The binder covers a mostly helical face of a DUF6362 domain-containing protein from Stappiaceae, where hydrophobic side chains lie among charged ones beside a glycine-rich loop. It is a minibinder of 86 residues. Nothing here has been measured: the structures and all effects on binding are computed.

Target sequence: MLPNTPEEILDRLIEATEIIAVTGKGDGPRKLFSAWPDYRRKIAKRRRGFPPSAISRAEEAITWFSLVEDPDSRRALQFEVMCKAGGGKFSRICEKYGWKRTTVASRNRAILKKLAEKGAAWPYAEVSQERSEAARPEVRSCGA

Starting binder: MSDDDDDDDEMEEFLDYFDALLDIFNRLLERIADGDATPEEILAEMESDFSELFSSLSSEIYHRWFFPGLRRLMSRLIVRELAKRQ

The two are predicted to dock like this:
């Protein structure tokens, strides 16, 4: 089951982040994201129980960040996913690092598009026995 | 308490550890693909690398963020990959 669209990949990354936040329940005295009440409310609304298939989707999706080879691009995508899962305001993150929000958002969409084209279900794509080196994929080198 | 700056700094620190965890994960996958190590050796390396990575975190910080869930998920993926090679 390989997502074909950037939006589906983004949704999968957000879902995975939400599931990990809930399933990582150590019973420490403070809740995860306790400083962000809106995030907690969104998580509670979406918690009807996670079927085994959703957990499997989260396990597959969370490693897709490693397919983003450039660390700065990976971090920018990670921030957007964390914020969309309810962990903060992406515009504030952009302001902190001096990023232009529209530029970074556009770059993140280009990254998601590349992942969709690669069949981002690594290691569960048909290349599990060998990498996708056979194709010289047209990685968008000056993505911005 | 509403220190938004502290939360952003903690998120960045979490993501630093997340990247390091992904690096360990990918290195273990390469070791599995090479076939030079037994599953027991791979699992021991995984536990050692994860423990060393998190050794400087307080228990409060470790549990406040997604670290336990993320560590558990990465561990399950390594175990699954080892089972595929058998």
């Amino acid at each position: 089951m390989l997502p074909n669209t950037p939006e589906e990949i983004l949704d999968r990354l957000i879902e995975a982040t939400e599931i990990i936040a809930v399933t990582g329940k150590g019973d420490g005295p403070r809740k995860l994201f306790s400083a962000w009440p809106d995030y907690r409310r969104k998580i509670a609304k979406r918690r009807r129980g996670f079927p085994p298939s959703a957990i499997s989707r989260a396990e597959e999706a969370i490693t897709w960040f490693s397919l983003v080879e450039d660390p700065d691009s990976r971090r920018a995508l990670q921030f957007e996913v964390m914020c969309k899962a309810g962990g903060g305001k992406f515009s504030r993150i952009c302001e902190k690092y001096g990023w232009k929000r529209t530029t970074v958002a556009s770059r993140n969409r280009a990254i998601l598009k590349k992942l969709a084209e690669k069949g981002a279900a690594w290691p569960y794509a048909e290349v599990s026995q060998e990498r996708s080196e056979a194709a010289r994929p047209e990685v968008r080198s000056c993505g911005a | 308490m509403s220190d938004d700056d502290d939360d952003d700094d903690e998120m960045e620190e979490f993501l630093d550890y997340f990247d390091a965890l992904l690096d360990i994960f990918n290195r273990l996958l390469e070791r599995i693909a090479d076939g030079d190590a037994t599953p027991e050796e791979i699992l021991a390396e995984m536990e050692s690398d994860f423990s060393e990575l998190f050794s400087s975190l307080s228990s409060e910080i470790y549990h406040r963020w997604f670290f336990p869930g993320l560590r558990r998920l990465m561990s399950r993926l390594i175990v699954r990959e080892l089972a595929k090679r058998q």

Each candidate makes replacements in the current lead, which at first is the starting binder. Replacements made together share one outcome, so their separate roles can only be inferred.

The binder's Leu70, in helix 4, rests against the target's Ile20, while its Glu60 makes no lasting contact. Is predicted binding better or worse with Glu60Gln and Leu70Ile?

Worse. Ile70 still meets target Ile20, but the binder moves and its Leu73 loses target Ile62. Branching nearer the backbone may disturb the fit.

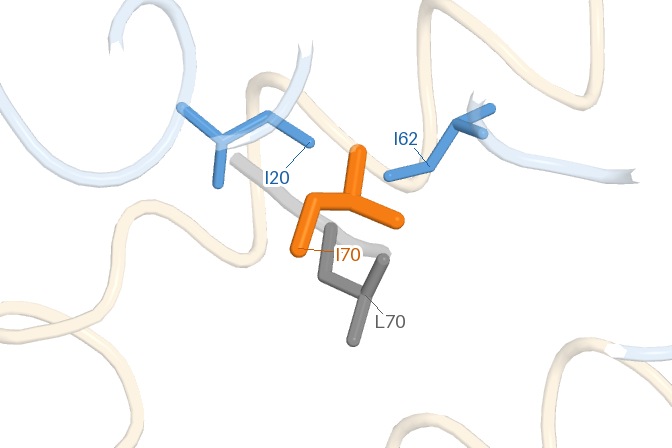
Leu70Ile with target Ile20 and Ile62, showing the old side chain in gray, the new in orange and the target's residues in blue. Each close-up shows one of several predicted models, with close polar atoms joined by dashes; only those that persist from model to model count as bonds in the text.

Binder Asp9 forms a salt bridge with target Lys96, binder Trp65 lies against target Trp36 and Met82, and binder Lys84 is free. Were the binder to carry Asp9Tyr, Trp65Phe and Lys84Arg, how would it fare?

Likely far worse than the current lead. No reliable placement emerges, so new contacts cannot be read. Losing a charge pair while shrinking an aromatic ring may be too much.

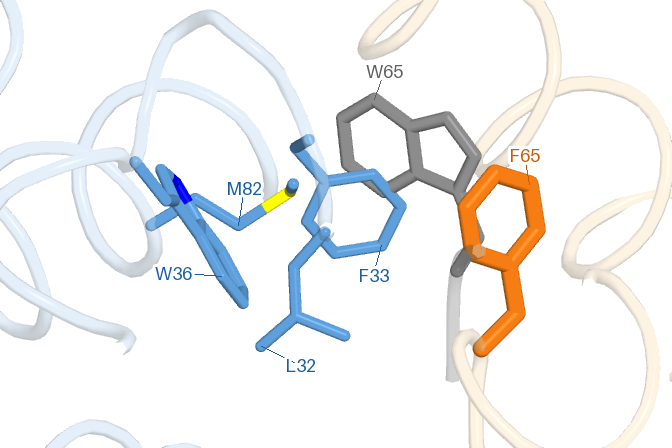
Trp65Phe with target Leu32, Phe33, Trp36 and Met82.

Binder Asp8 pairs with target Arg92 and touches Ile93, binder Arg80 pairs with target Glu59, and binder Leu29 has no partner. What do Asp8Pro, Leu29Val and Arg80Ala do to binding?

Nothing notable is predicted, and the current lead stays. Both salt bridges go, though Pro8 keeps target Ile93. New hydrophobic contacts, from binder Met11 to target Ile93 and binder Leu15 to target Met82, may compensate.

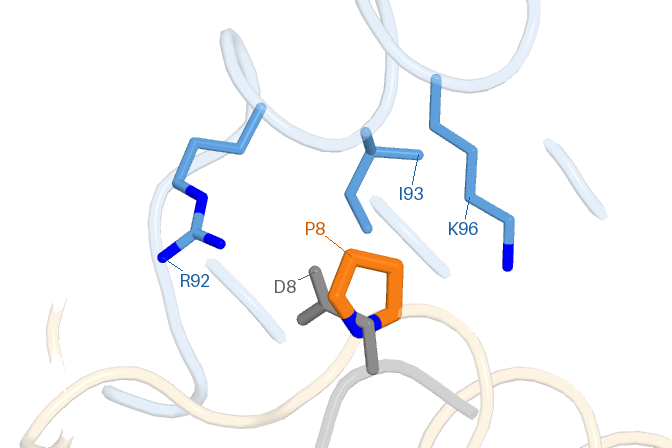
Asp8Pro with target Arg92, Ile93 and Lys96.

Binder Leu73 sits against the target's Ile20, Glu59 and Ile62, binder Asp8 holds target Arg92 and Ile93, and binder Leu57 is free. Is modelled binding better or worse with Asp8Glu, Leu57Val and Leu73Met?

Better, and this candidate becomes the current lead. Glu8 keeps the same partners, while Met73 adds target Ala58, plausibly because its long, flexible chain follows the surface more closely. Binder Leu15 also gains target Met82, and binder Arg72 a hydrogen bond to the backbone of target Thr23.

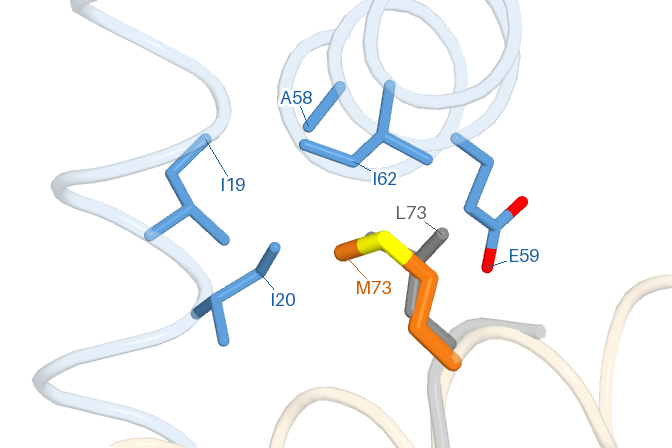
Leu73Met with target Ile20, Ala58, Glu59 and Ile62.

Besides that Arg72 bond, the binder has Phe14 against target Met82, and Asp19 bonded to target Arg74, Arg75 and Gln78. How would it fare with Phe14Glu, Asp19Leu and Arg72Val?

Likely far worse, with no dependable binding arrangement. A charge now faces a hydrophobic partner and hydrophobic groups face polar ones, and any of these mismatches could be responsible.

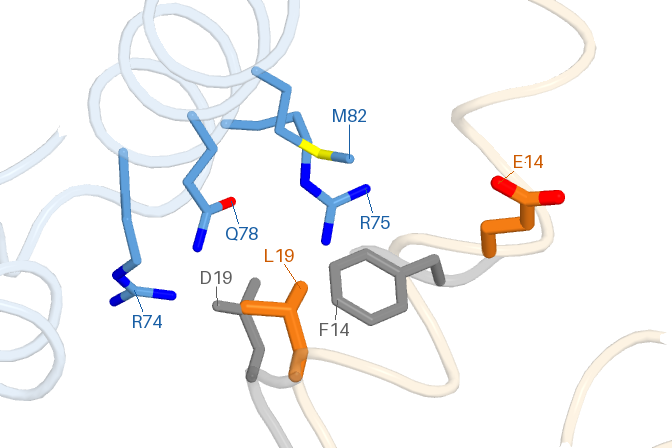
Asp19Leu and Phe14Glu, overlaid on the earlier pose, with target Arg74, Arg75, Gln78 and Met82.

Binder Trp65 touches target Leu32 and Met82. The binder's loop residue Phe66 covers target Ile20, Ala21, Phe33 and Met82, and its Arg76 pairs with target Glu59. What do Trp65Gly, Phe66Lys and Arg76Lys do to binding?

They are predicted to weaken it. Gly65 and Lys76 lose hold of the target, while Lys66 keeps target Ile20 and Ala21 and hydrogen-bonds to the latter's backbone. The lost aromatic bulk and salt bridge may outweigh that bond.

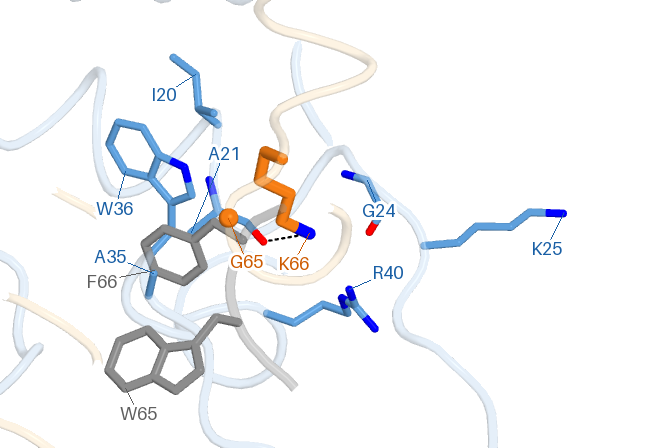
Phe66Lys and Trp65Gly with target Ile20, Ala21, Gly24, Lys25 and Trp36.

Binder Asp9 pairs with target Lys96, and binder Arg72 bonds to the backbone of target Thr23. Is predicted binding better or worse with Asp9Glu and Arg72His?

Neither, so the current lead stays. Glu9 only grazes target Lys96 and His72 has no lasting partner, suggesting that neither original bond is essential.

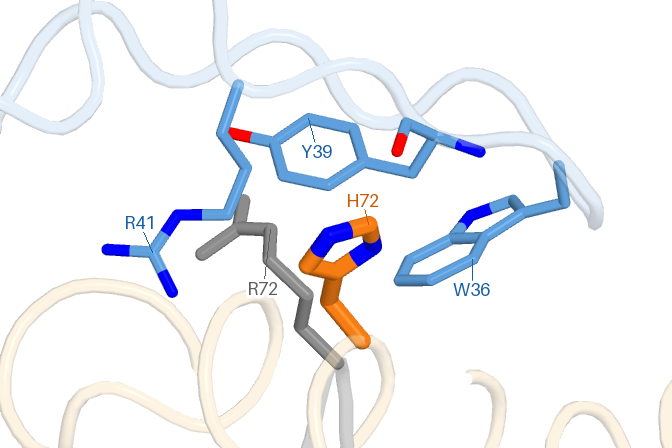
Arg72His, with the old binder overlaid on the new pose, and target Trp36, Tyr39 and Arg41.

Binder Asp19 engages the target's Arg74, Arg75 and Gln78, while binder Pro68 just brushes target Gly24. How would a candidate with Asp19Gln and Pro68Gln fare?

Likely far worse. Gln19 merely leans on target Arg75, Gln68 finds no partner, and binder Leu15 loses Arg75 as the complex rearranges. A neutral amide cannot form salt bridges, which probably matters here, although the proline may also have shaped helix 4.

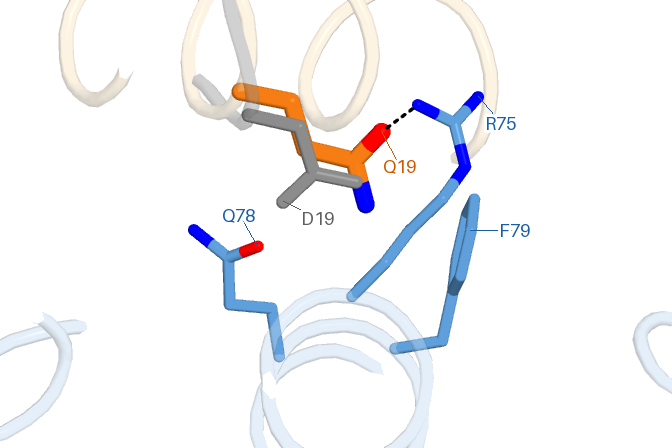
Asp19Gln, with the old binder overlaid on the new pose, and target Arg75, Gln78 and Phe79.

In helix 4, binder Leu77 lies along target Glu59, and Pro68 skims target Gly24. What do Pro68Ala and Leu77Thr do to binding?

They weaken it in the model. Ala68 makes no lasting contact and Thr77 hardly reaches target Glu59. Threonine may be too short to cover that side chain's hydrocarbon stem.

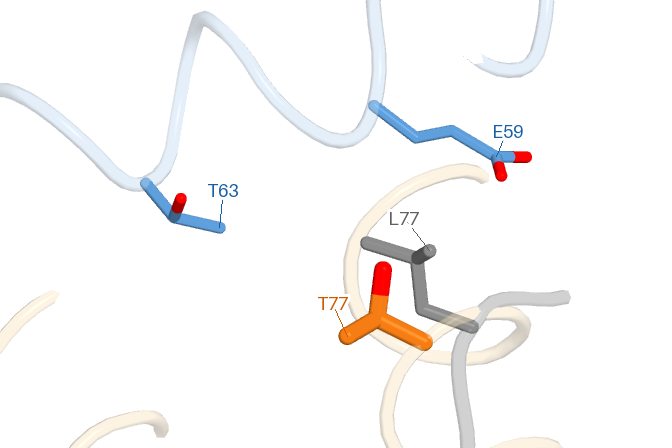
Leu77Thr with target Glu59 and Thr63.

Binder Glu8 pairs with target Arg92 and touches Ile93, and binder Asp16 pairs with target Arg75. Is computed binding better or worse with Glu8Asp and Asp16Asn?

Worse. Asp8 only skims its neighbours, and Asn16 offers target Arg75 a hydrogen bond in place of a salt bridge. Since position 8 earlier tolerated proline, the lost charge at 16 is the likelier cause.

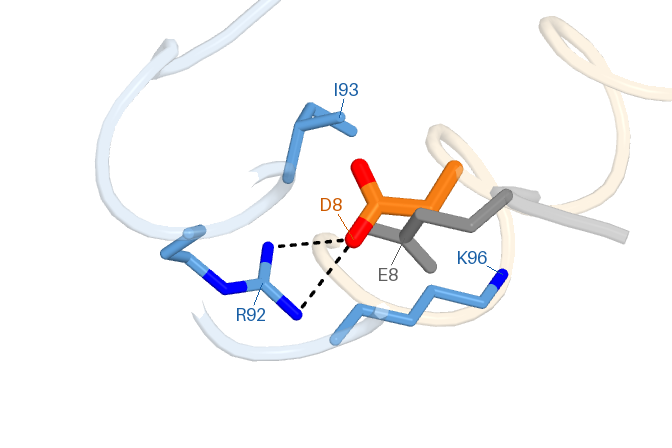
Glu8Asp with target Arg92, Ile93 and Lys96.

Binder Phe18 nestles against target Ile62 and Phe65, binder Leu70 meets target Ile20, and binder Asp16 holds target Arg75. How would the binder fare carrying Asp16Gly, Phe18Ile and Leu70Lys?

Likely far worse, and the model cannot settle on a placement. The candidate removes an acid, shrinks an aromatic and puts charge beside a hydrophobic patch, so the blame cannot be divided.

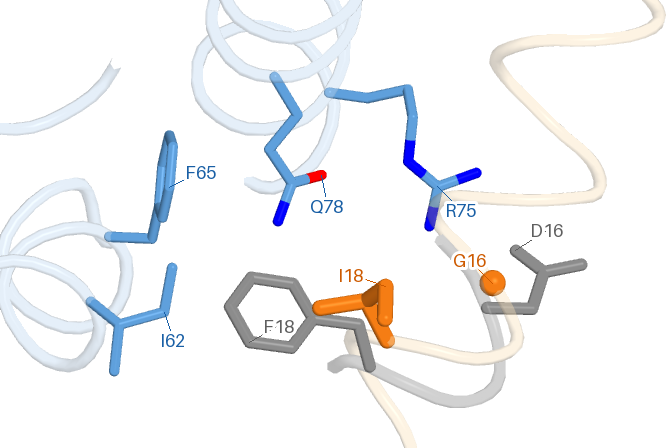
Phe18Ile and Asp16Gly, overlaid on the earlier pose, with target Ile62, Phe65, Arg75 and Gln78.

Binder Phe25, in helix 1, touches target Thr63, while binder Ser51, in helix 2, has no partner. What do Phe25Tyr and Ser51Asn do to binding?

They are predicted to strengthen it, and both pass into the current lead. Tyr25 keeps target Thr63 and Asn51 stays free. Binder Arg76 lies closer along target Glu59, while binder Met73 loses target Ala58. These small changes do not clearly explain the gain.

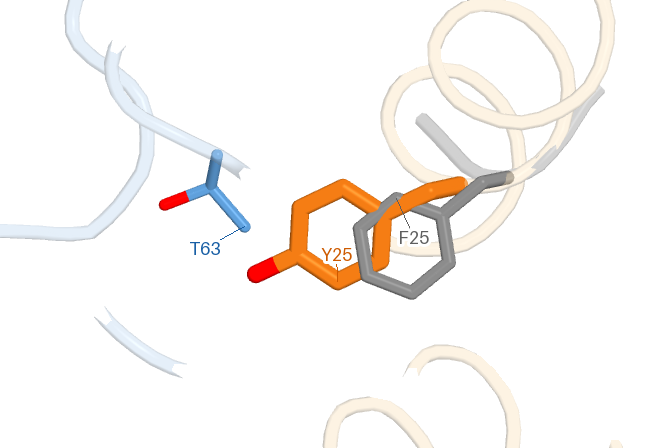
Phe25Tyr with target Thr63.

Binder Leu15 sits among the target's Arg75, Gln78, Phe79 and Met82, and its backbone hydrogen-bonds to Arg75. Binder Glu13 is free. Is predicted binding better or worse with Glu13Arg and Leu15Ile?

Worse. Ile15 keeps those neighbours but loses the hydrogen bond, and binder Asp19 trades target Arg75 for Arg74. Isoleucine's branching may unsettle the site, though Arg13 also makes this acidic helix less negative.

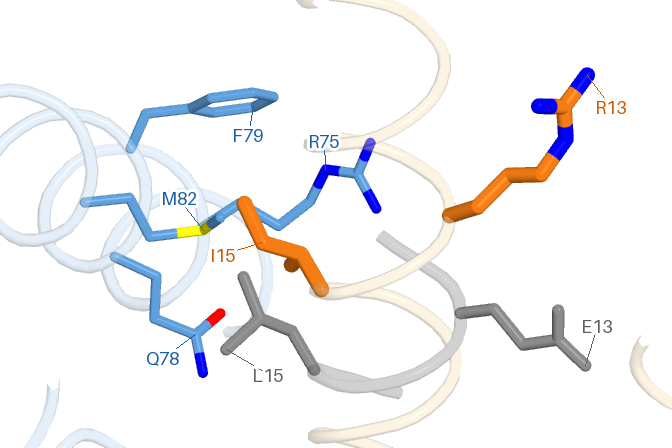
Leu15Ile and Glu13Arg with target Arg75, Gln78, Phe79 and Met82.

Binder Phe18 rests on target Ile62 and Phe65, and binder Asp9 pairs with target Lys96. How would a candidate with Asp9Gln and Phe18Arg fare?

Likely far worse. Gln9 scarcely reaches target Lys96. Arg18 keeps target Phe65 but loses Ile62, as do binder Met73 and Met74. A charged group probably suits this hydrophobic patch poorly.

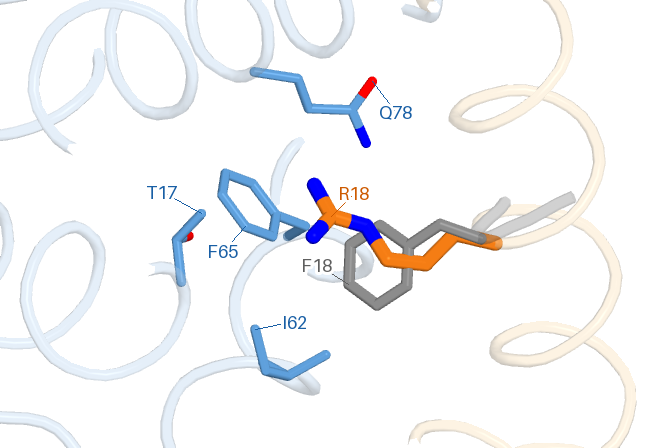
Phe18Arg with target Thr17, Ile62, Phe65 and Gln78.

Binder Phe14 touches target Met82, binder His63 brushes the target's loop from Gly24 to Asp27, and binder Glu30 is free. What do Phe14Tyr, Glu30Gln and His63Phe do to binding?

Predicted binding holds steady, and the current lead stays. Tyr14 keeps target Met82, as a similar ring might be expected to. Phe63 settles against target Asp27, Gly28 and Leu32, but the added contact brings no net benefit.

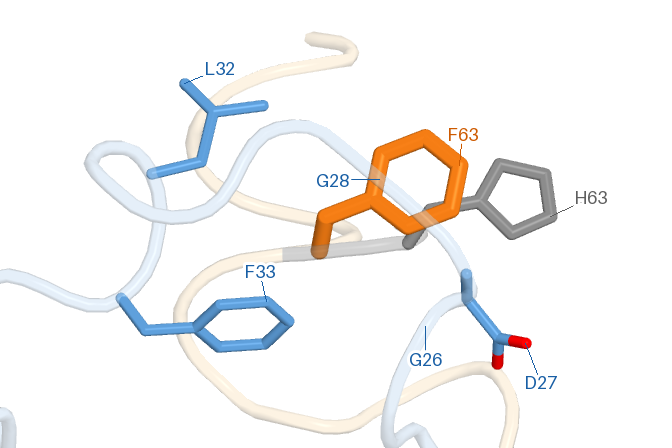
His63Phe with target Gly26, Asp27, Gly28, Leu32 and Phe33.

Binder Phe14 meets target Met82, binder Asp19 bonds to target Arg75 and Gln78, and binder Arg76 pairs with target Glu59. Is modelled binding better or worse with Phe14Ser, Asp19His and Arg76Asn?

Far worse. Ser14 and Asn76 hardly reach their partners. His19 keeps the bond to target Gln78 and touches Pro71 and Arg74, but loses Arg75. Lost charge pairs and lost bulk probably both contribute.

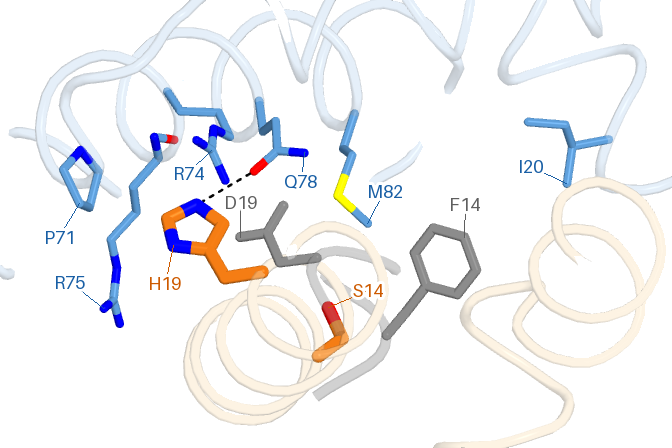
Asp19His and Phe14Ser with target Pro71, Arg74, Arg75, Gln78 and Met82.

Binder Phe66 now touches target Ile20 and Ala21, and binder Glu47 has no partner. Were the binder to carry Glu47Asn and Phe66Lys, how would it fare?

Likely better, and this becomes the current lead. Lys66 keeps both contacts, extends along target Gly26 to Gly28, and hydrogen-bonds to the backbone of target Ala21, Thr23, Lys25 and Gly26. Binder Asp7 and Glu10 also engage target Lys31 and Arg30, respectively. Lysine's amino group plausibly suits the loop's carbonyl oxygens. Its earlier appearance came without Trp65 and Arg76, which may explain the different outcome.

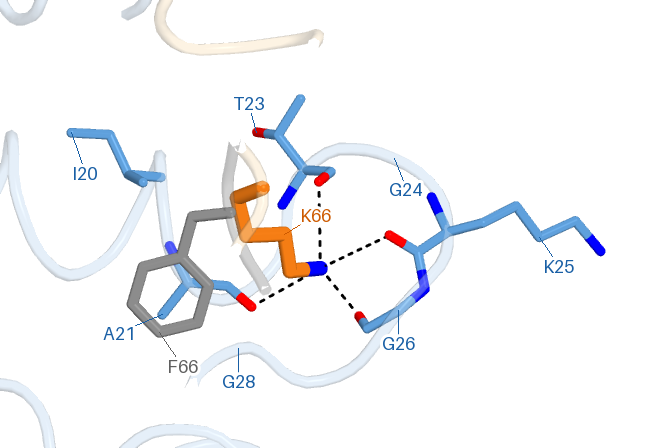
Phe66Lys with target Ile20, Ala21, Thr23, Lys25, Gly26 and Gly28.

Binder Leu15 is surrounded by target Arg75, Gln78, Phe79 and Met82, while binder Gly69 makes no lasting contact. What do Leu15Ile and Gly69Val do to binding?

They are expected to weaken it. Ile15 loses target Arg75, Val69 only grazes target Ile19, and binder Asp7 and Glu10 release the target's loop. A second setback with isoleucine suggests that leucine's shape matters.

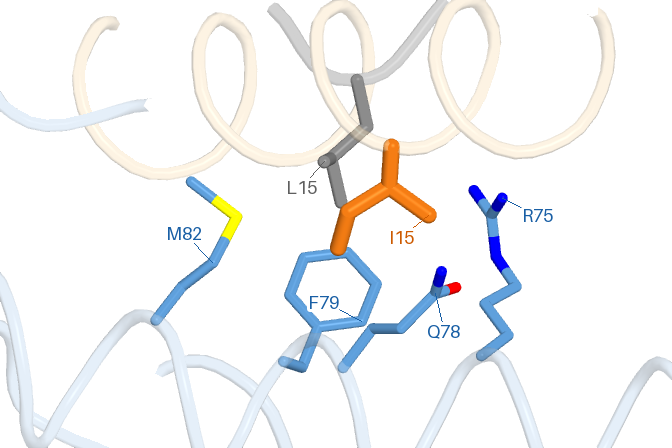
Leu15Ile with target Arg75, Gln78, Phe79 and Met82.

Binder Leu15 occupies that same site, and binder Arg80 pairs with target Glu59. Is predicted binding better or worse with Leu15Val and Arg80Lys?

Far worse. Lys80 preserves the salt bridge, but Val15 loses target Arg75 and Met82, and binder Asp19 loses target Arg75 and Gln78. Valine is probably too short, and its neighbour's bonds suffer too.

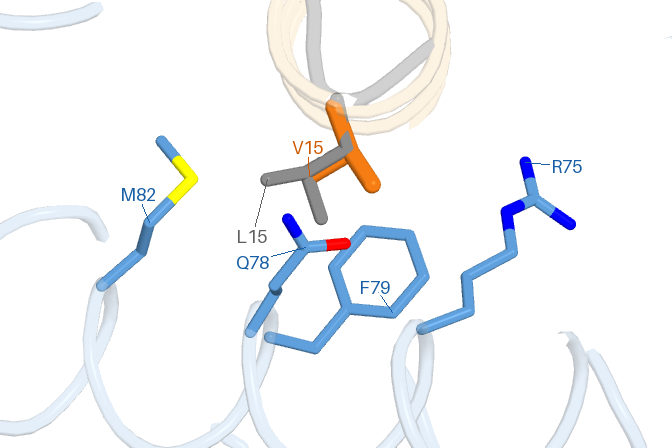
Leu15Val, with the old binder overlaid on the new pose, and target Arg75, Gln78, Phe79 and Met82.

The best design carries Asp8Glu, Phe25Tyr, Glu47Asn, Ser51Asn, Leu57Val, Phe66Lys and Leu73Met. It is predicted to bind far better than the starting binder, with a confidently modelled interface.

Final binder: MSDDDDDEDEMEEFLDYFDALLDIYNRLLERIADGDATPEEILAEMNSDFNELFSSVSSEIYHRWKFPGLRRMMSRLIVRELAKRQ

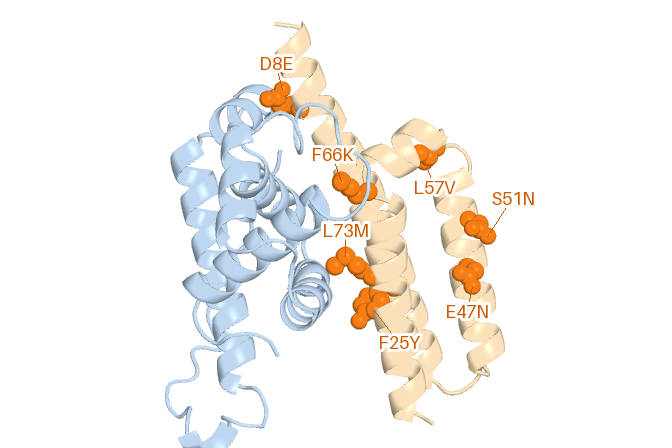
The whole final complex, with the target pale blue, the binder pale orange and side chains that differ from the start as orange spheres.

The predictions favor a hydrophobic centre on the binder's helix 1: Met11 and Leu15 against target Phe79 and Met82, an aromatic ring at 14 beside target Met82, and Phe18 against target Ile62 and Phe65. Acids belong alongside, with binder Asp16 and Asp19 facing target Arg75. On helix 4, the favored arrangement has Leu70 and Met73 covering target Ile20, and Arg76 and Leu77 meeting target Glu59. Lysine at 66, with Trp65 retained, suits the backbone of the target's glycine-rich loop. The salt bridges from binder positions 8, 9 and 80 appear more dispensable.

The predictions argue against isoleucine or valine at 15, removing the acid at 16 or 19, and putting small or charged side chains at 14 or 18, though each was tested only alongside other replacements.